Designing a helical minibinder for FlgC

The binder covers a long, mostly helical face of the flagellar basal body rod protein FlgC from Hyphomicrobiales. Two stretches of target helix form this surface, presenting leucines, alanines and a tyrosine among charged side chains. The binder has 64 residues in two helices.

Target sequence: MSLFSAMSIARSGLDASTRRLEAAASNIANQRTTGPVPGADGATTAYRALAVRETDLPGGGVRTEIVPRSPGWTVEPGPGDPNADERGLVAAPNVDIVTETSDLLMARIGYAAAAKVMKVADDMQKTATDMFV

Starting binder: MSNKEISELLDEAIKIFEEIVKLIMKLLNNEDMSDEEFEKNIKKIVKLYKKLKKKQEKLEELLQ

Modelled complex:
Amino acid sequence: MSLFSAMSIARSGLDASTRRLEAAASNIANQRTTGPVPGADGATTAYRALAVRETDLPGGGVRTEIVPRSPGWTVEPGPGDPNADERGLVAAPNVDIVTETSDLLMARIGYAAAAKVMKVADDMQKTATDMFV
Amino acid sequence: MSNKEISELLDEAIKIFEEIVKLIMKLLNNEDMSDEEFEKNIKKIVKLYKKLKKKQEKLEELLQ
Repeated sequence: MSLFSAMSIARSGLDASTRRLEAAASNIANQRTTGPVPGADGATTAYRALAVRETDLPGGGVRTEIVPRSPGWTVEPGPGDPNADERGLVAAPNVDIVTETSDLLMARIGYAAAAKVMKVADDMQKTATDMFV
Repeated sequence: MSNKEISELLDEAIKIFEEIVKLIMKLLNNEDMSDEEFEKNIKKIVKLYKKLKKKQEKLEELLQ
């Protein structure tokens, strides 16, 4: 593995962890953004919880994208919610504390690891440069 | 030259990332938080996230 490849793979890891952080922050900020239970048209204004999808890249590293969770919302009781239907039900974002916590812990570990690789790779490049100066 | 700057940016980015994680965890685990306190913490997370992105943009610039 070359120093260039190690740096590139680490950069993709920083991006992946940052996107996981972004998704978690958005989910928490919007966890109470309910909407009406959809009718026949399937439409609602409820916030759709976000997930992260990673795809391996040729040569190492990952491509990361934020996508809607499946399902993005669930039908839940919403007593006193202006969006509640006659049965007291709302479409509530599919935000789960266990899932968000797990994703955050993984993102934290991945970010620190990627950053450490970048520091080592950068330091090794400086050492090689100093040898030829 | 740029070697000191890259290492400093990475250390700063790690610290900002950790602070954001701590704040999100606080929001996840505190059902008794007032709406006002919740909004204040969300605004802080957004501000820190913007700061993190700026550090990462500068890092990308230095690595080109």

All structures and binding outcomes here come from computation, and none was measured. Each round alters the incumbent, the best design so far, and its substitutions carry forward only if the variant takes over that role. Target residues are labelled as such; all others belong to the binder.

1. E18, on the binder's first helix, rests against target R108. What does E18S do? Result: Computed binding is about level, and the starting design stays. Serine only grazes the arginine, while N3 gains a hydrogen bond to target D123. A long side chain seems dispensable at position 18.

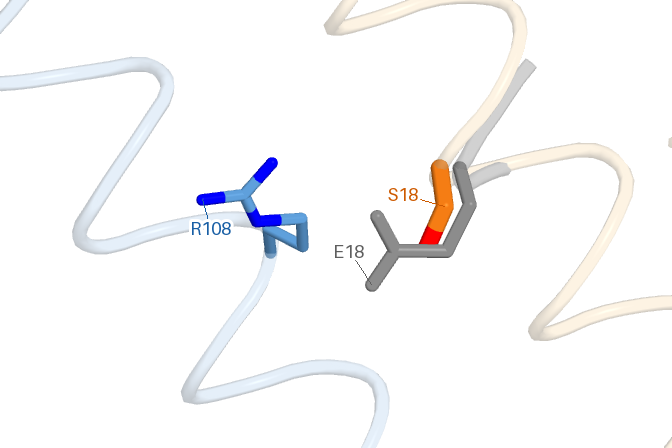
E18S beside target R108, with the old side chain gray, the new one orange and target residues blue. Here and below, any dashes link polar atoms that lie close in one sampled model; the text counts only contacts that most of the models share.

2. E18 touches target R108, and Q56, on the second helix, hydrogen-bonds to target T18 and Y111. How does E18Q+Q56P fare? Result: The pair underperforms badly in silico, and the binder can no longer be placed reliably. Proline probably disrupts the second helix, although its effect is not isolated.

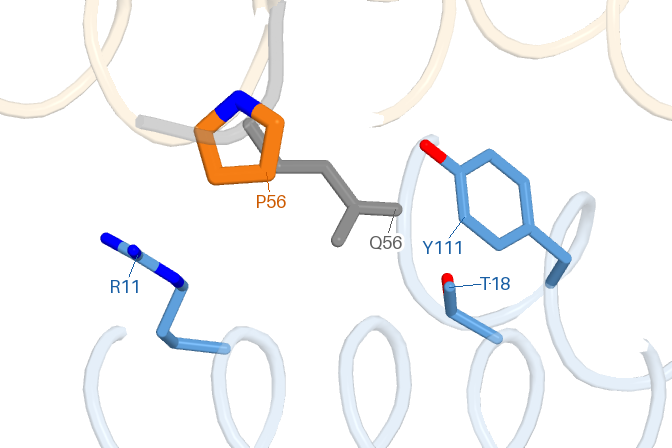
Q56P with target R11, T18 and Y111.

3. On the first helix, S7 just brushes target K119 and N29 has no lasting contact with FlgC. What follows from S7H+N29H? Result: Predicted affinity increases, and this variant becomes the incumbent. H7 lies against target K119, hydrogen-bonding to its backbone and to target D123. H29 meets target I97 and T101, hydrogen-bonding to the latter, and N3 also bonds to target D123. The larger side chains appear to secure both ends of the helix, but their contributions cannot be separated.

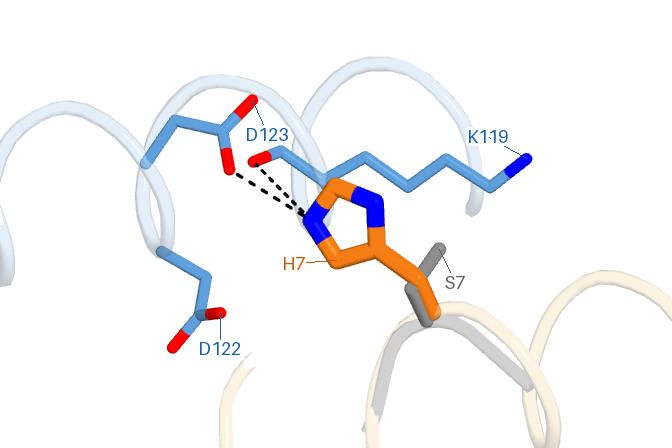
S7H with target K119, D122 and D123.

4. Q56 hydrogen-bonds to target T18 and Y111. What happens with Q56R? Result: The calculation has no clear preference, so glutamine stays. Arginine forms a salt bridge with target D15 but approaches the like charge of target R11, and L63 picks up target M118. These gains may offset the repulsion and the lost hydrogen bonds.

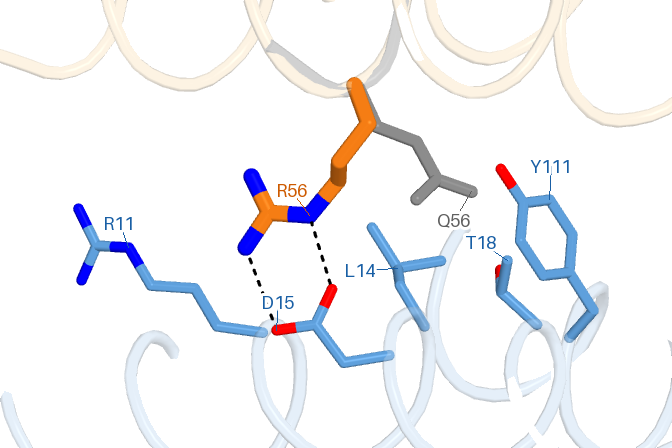
Q56R with target R11, L14, D15, T18 and Y111.

5. In the first helix, A13 sits against target Y111 and L27 against target I28. What is the effect of A13P+L27D? Result: Computed binding goes down sharply. P13 still touches the tyrosine, but D27 makes no stable contact, and neighboring packing shifts. Proline within a helix and a charge facing isoleucine are both plausible causes.

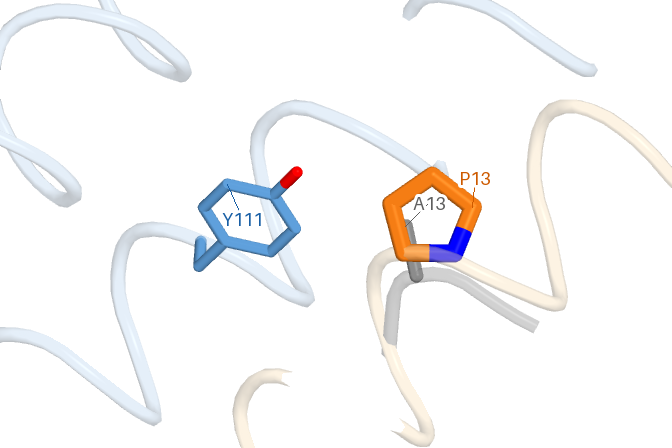
A13P beside target Y111.

6. I24, on the first helix, nestles among target L21, A25 and L104. How does I24L compare? Result: It outperforms the incumbent in silico and replaces it. Leucine keeps target A25 and L104 while trading target L21 for I28. Elsewhere, L28 reaches target T101 and L63 reaches target M118, whereas F38 leaves target I28 and Y49 leaves target T18. The two side chains are equal in size, so the benefit may come from shape or from leucine's greater preference for helices.

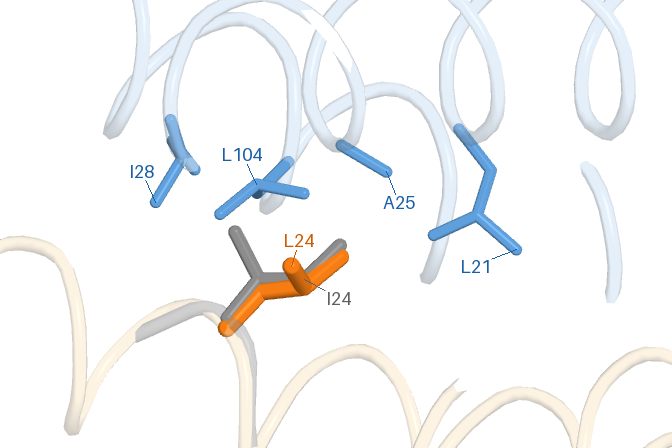
I24L with target L21, A25, I28 and L104.

7. V21, a helical turn before L24, contacts target R108. What does V21M bring? Result: Predicted affinity decreases. Methionine adds target L21 and L104, and E18 forms a salt bridge with target R108, but N3 loses its hydrogen bonds to target D122 and D123, and L63 leaves target M118. Extra bulk here may shift the binder enough to loosen its far end.

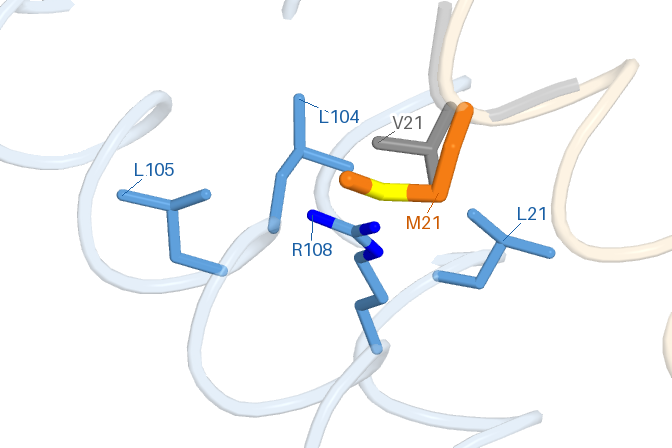
V21M with target L21, L104, L105 and R108.

8. L24 fits against target A25, I28 and L104. Where does L24F lead? Result: The substitution is strongly disfavored by the calculation. Phenylalanine keeps those partners and adds target L21, so the contacts alone do not explain the drop. The rigid ring may be too large for the space.

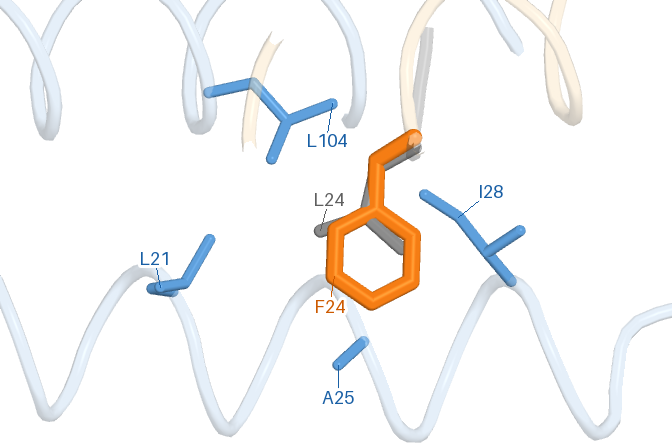
L24F with target L21, A25, I28 and L104.

9. Early in the first helix, N3 hydrogen-bonds to target D122 and D123 and touches target K126; farther along, I20 meets target L21. What does N3K+I20V change? Result: Predicted affinity holds roughly steady, and neither substitution is kept. K3 loses the hydrogen bonds but stays against target K126, and V20 still reaches target L21. Those bonds seem not to be essential.

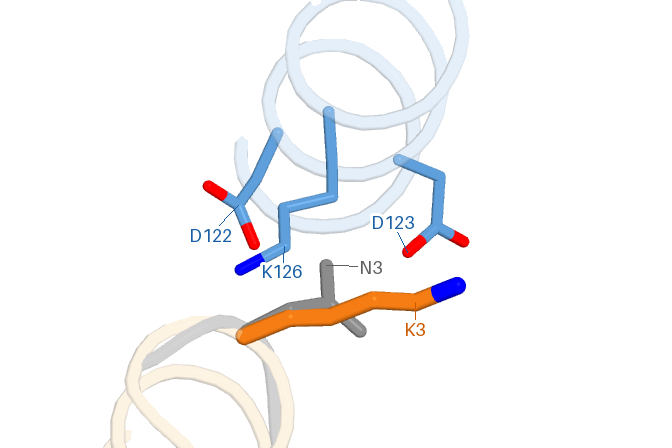
N3K with target D122, D123 and K126.

10. Midway along the first helix, F17 spans both target helices, touching target S17, T18, L21, A107, R108 and Y111. How does F17H perform? Result: Computed binding goes down. Histidine retains only target L21, A107 and Y111. Its smaller, more polar ring probably fills this largely nonpolar hollow less well.

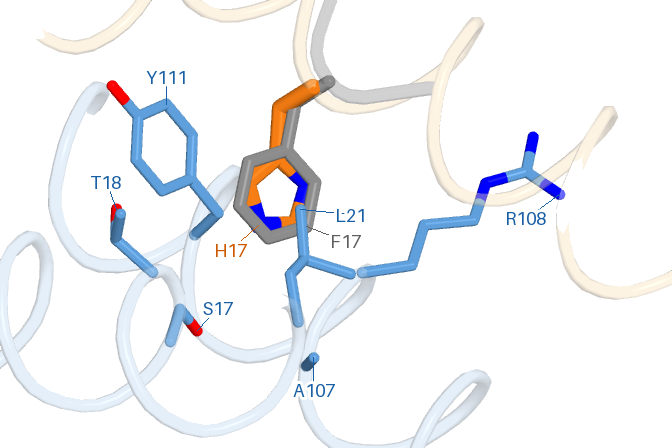
F17H with target S17, T18, L21, A107, R108 and Y111.

11. H29 leans on target I97 and hydrogen-bonds to target T101. What comes of H29Y? Result: The designs are about even in silico, and histidine remains. Tyrosine reproduces both interactions, though L28 slips off target T101. Either polar ring appears to serve here.

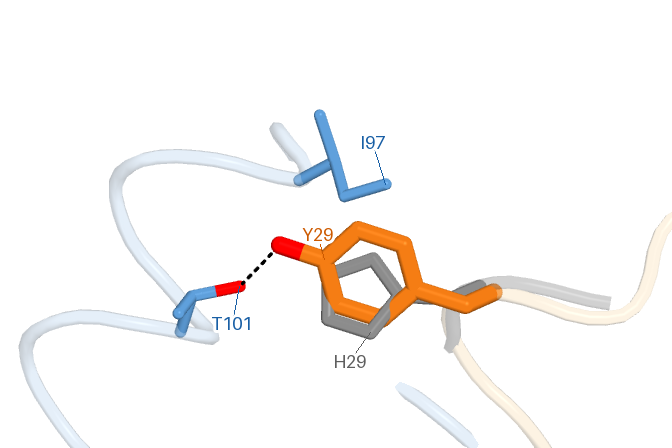
H29Y with target I97 and T101.

12. F17 fills the hollow around target L21, A107 and Y111, while L24 contacts target A25, I28 and L104. What is the outcome of F17S+L24V? Result: Predicted affinity decreases steeply. Serine reaches only target Y111, whereas valine keeps leucine's partners; I14 and M25 also lose some packing. Emptying the hollow is the likely main cost, but valine may contribute.

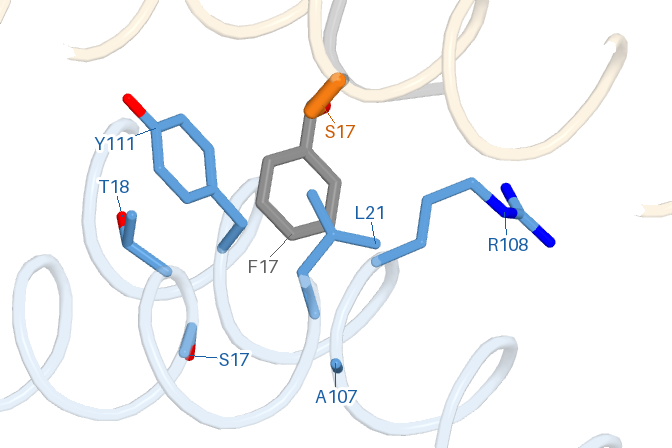
F17S with target S17, T18, L21, A107, R108 and Y111.

13. L10, on the first helix, lies against target A115, M118 and K119, and L24 against target A25, I28 and L104. How does L10V+L24F turn out? Result: It underperforms in silico by a wide margin. V10 keeps the same partners, F24 again adds target L21, and F38 loses target A29. Since L24F alone causes a large drop, little can be concluded about L10V.

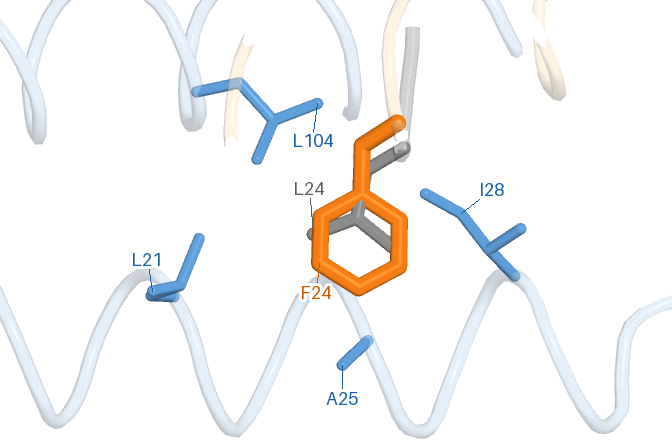
L24F among target L21, A25, I28 and L104.

14. E61, late in the second helix, has no persistent contact with FlgC. What does the charge reversal E61K do? Result: Computed binding is essentially unchanged, and the incumbent stands. Lysine finds no steady partner either, which probably explains the indifference.

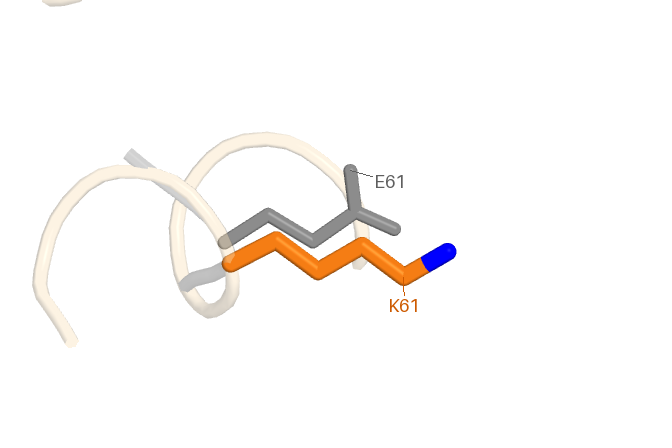
E61K, with no target residue near enough to draw.

15. H7 hydrogen-bonds to target D123 and the backbone of target K119, and F17 occupies the hollow between the target helices. What about H7R+F17V? Result: The pair is disfavored by the calculation. Arginine touches target K119 without those hydrogen bonds, and valine meets only target Y111. Either loss could matter, and the second agrees with the other rounds at position 17.

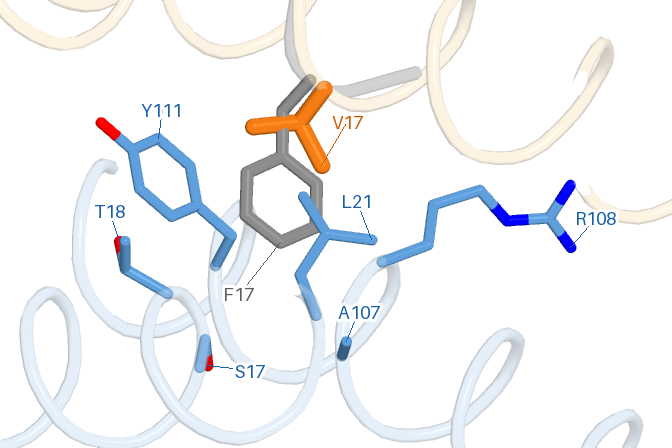
F17V with target S17, T18, L21, A107, R108 and Y111.

16. E18 contacts target R108, and L59, on the second helix, contacts target M118. How does E18D+L59I compare? Result: Predicted affinity stays about the same, so the pair is not adopted. Aspartate forms a salt bridge with the arginine, but isoleucine hardly reaches the methionine, I6 leaves target D122 and H29 leaves target I97. These changes may cancel, or each may be minor.

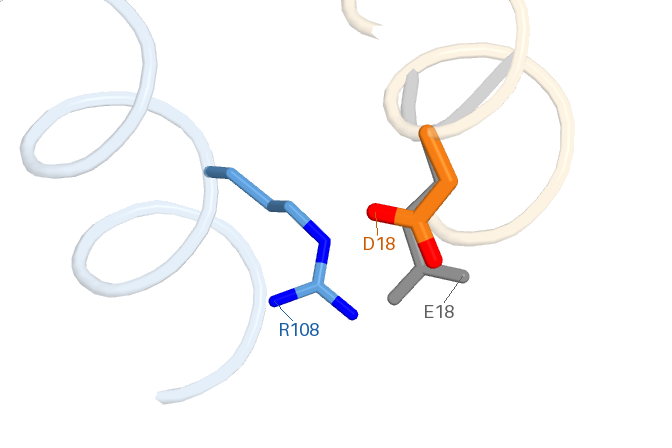
E18D beside target R108.

17. On the second helix, Y49 touches and hydrogen-bonds to target E22, and E60 forms a salt bridge with target R11. What does Y49R+E60M yield? Result: It roughly ties in silico, leaving the incumbent in place. R49 makes a salt bridge with target E22, and M60 lies along target R11, which L63 no longer touches. These charged target residues seem to accept more than one kind of partner.

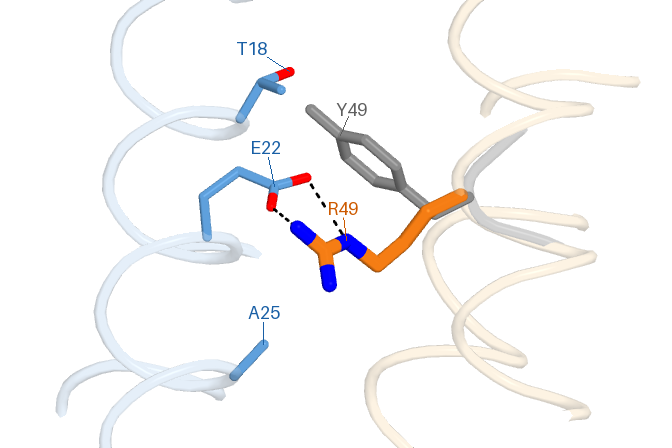
Y49R with target T18, E22 and A25.

The best design overall carries S7H+I24L+N29H, from rounds 3 and 6. It outperforms the starting binder in silico, and its interface is predicted with confidence.

Final binder: MSNKEIHELLDEAIKIFEEIVKLLMKLLHNEDMSDEEFEKNIKKIVKLYKKLKKKQEKLEELLQ

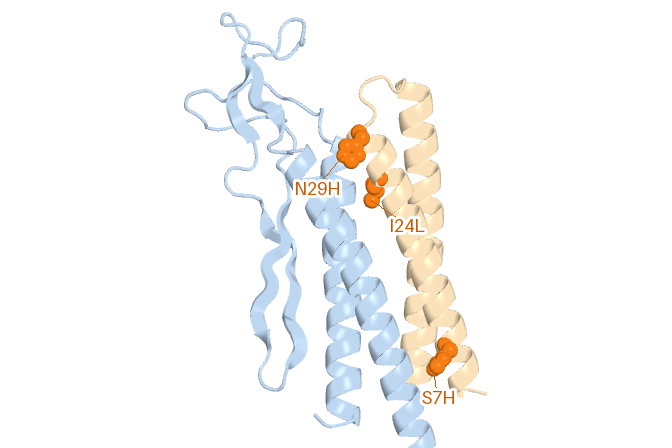
The final complex, with the target pale blue, the binder pale orange and side chains that differ from the start as orange spheres.

The predictions favor a binder whose first helix lays a nonpolar stripe along the two target helices. The clearest preferences are phenylalanine at 17, in the hollow around target L21, A107 and Y111, and leucine at 24, against target A25, I28 and L104. Between them, compact valine is preferred to methionine at 21. L10, I14, M25 and L28 extend the modelled stripe, though none is varied alone. Toward the helix ends, histidines at 7 and 29 are favored as a pair, hydrogen-bonding to target K119, D123 and T101, and tyrosine does about as well at 29.

The calculation tolerates the substitutions tried at 3, 20, 49, 59, 60 and 61, along with serine or aspartate at 18 and arginine at 56; no variant with a new salt bridge comes out ahead. It argues against a smaller or more polar residue at 17 and a bulky ring at 24 and, from paired substitutions only, against proline within either helix or aspartate at 27. On this surface, predicted affinity appears to depend more on side chains that fit than on simply adding contacts.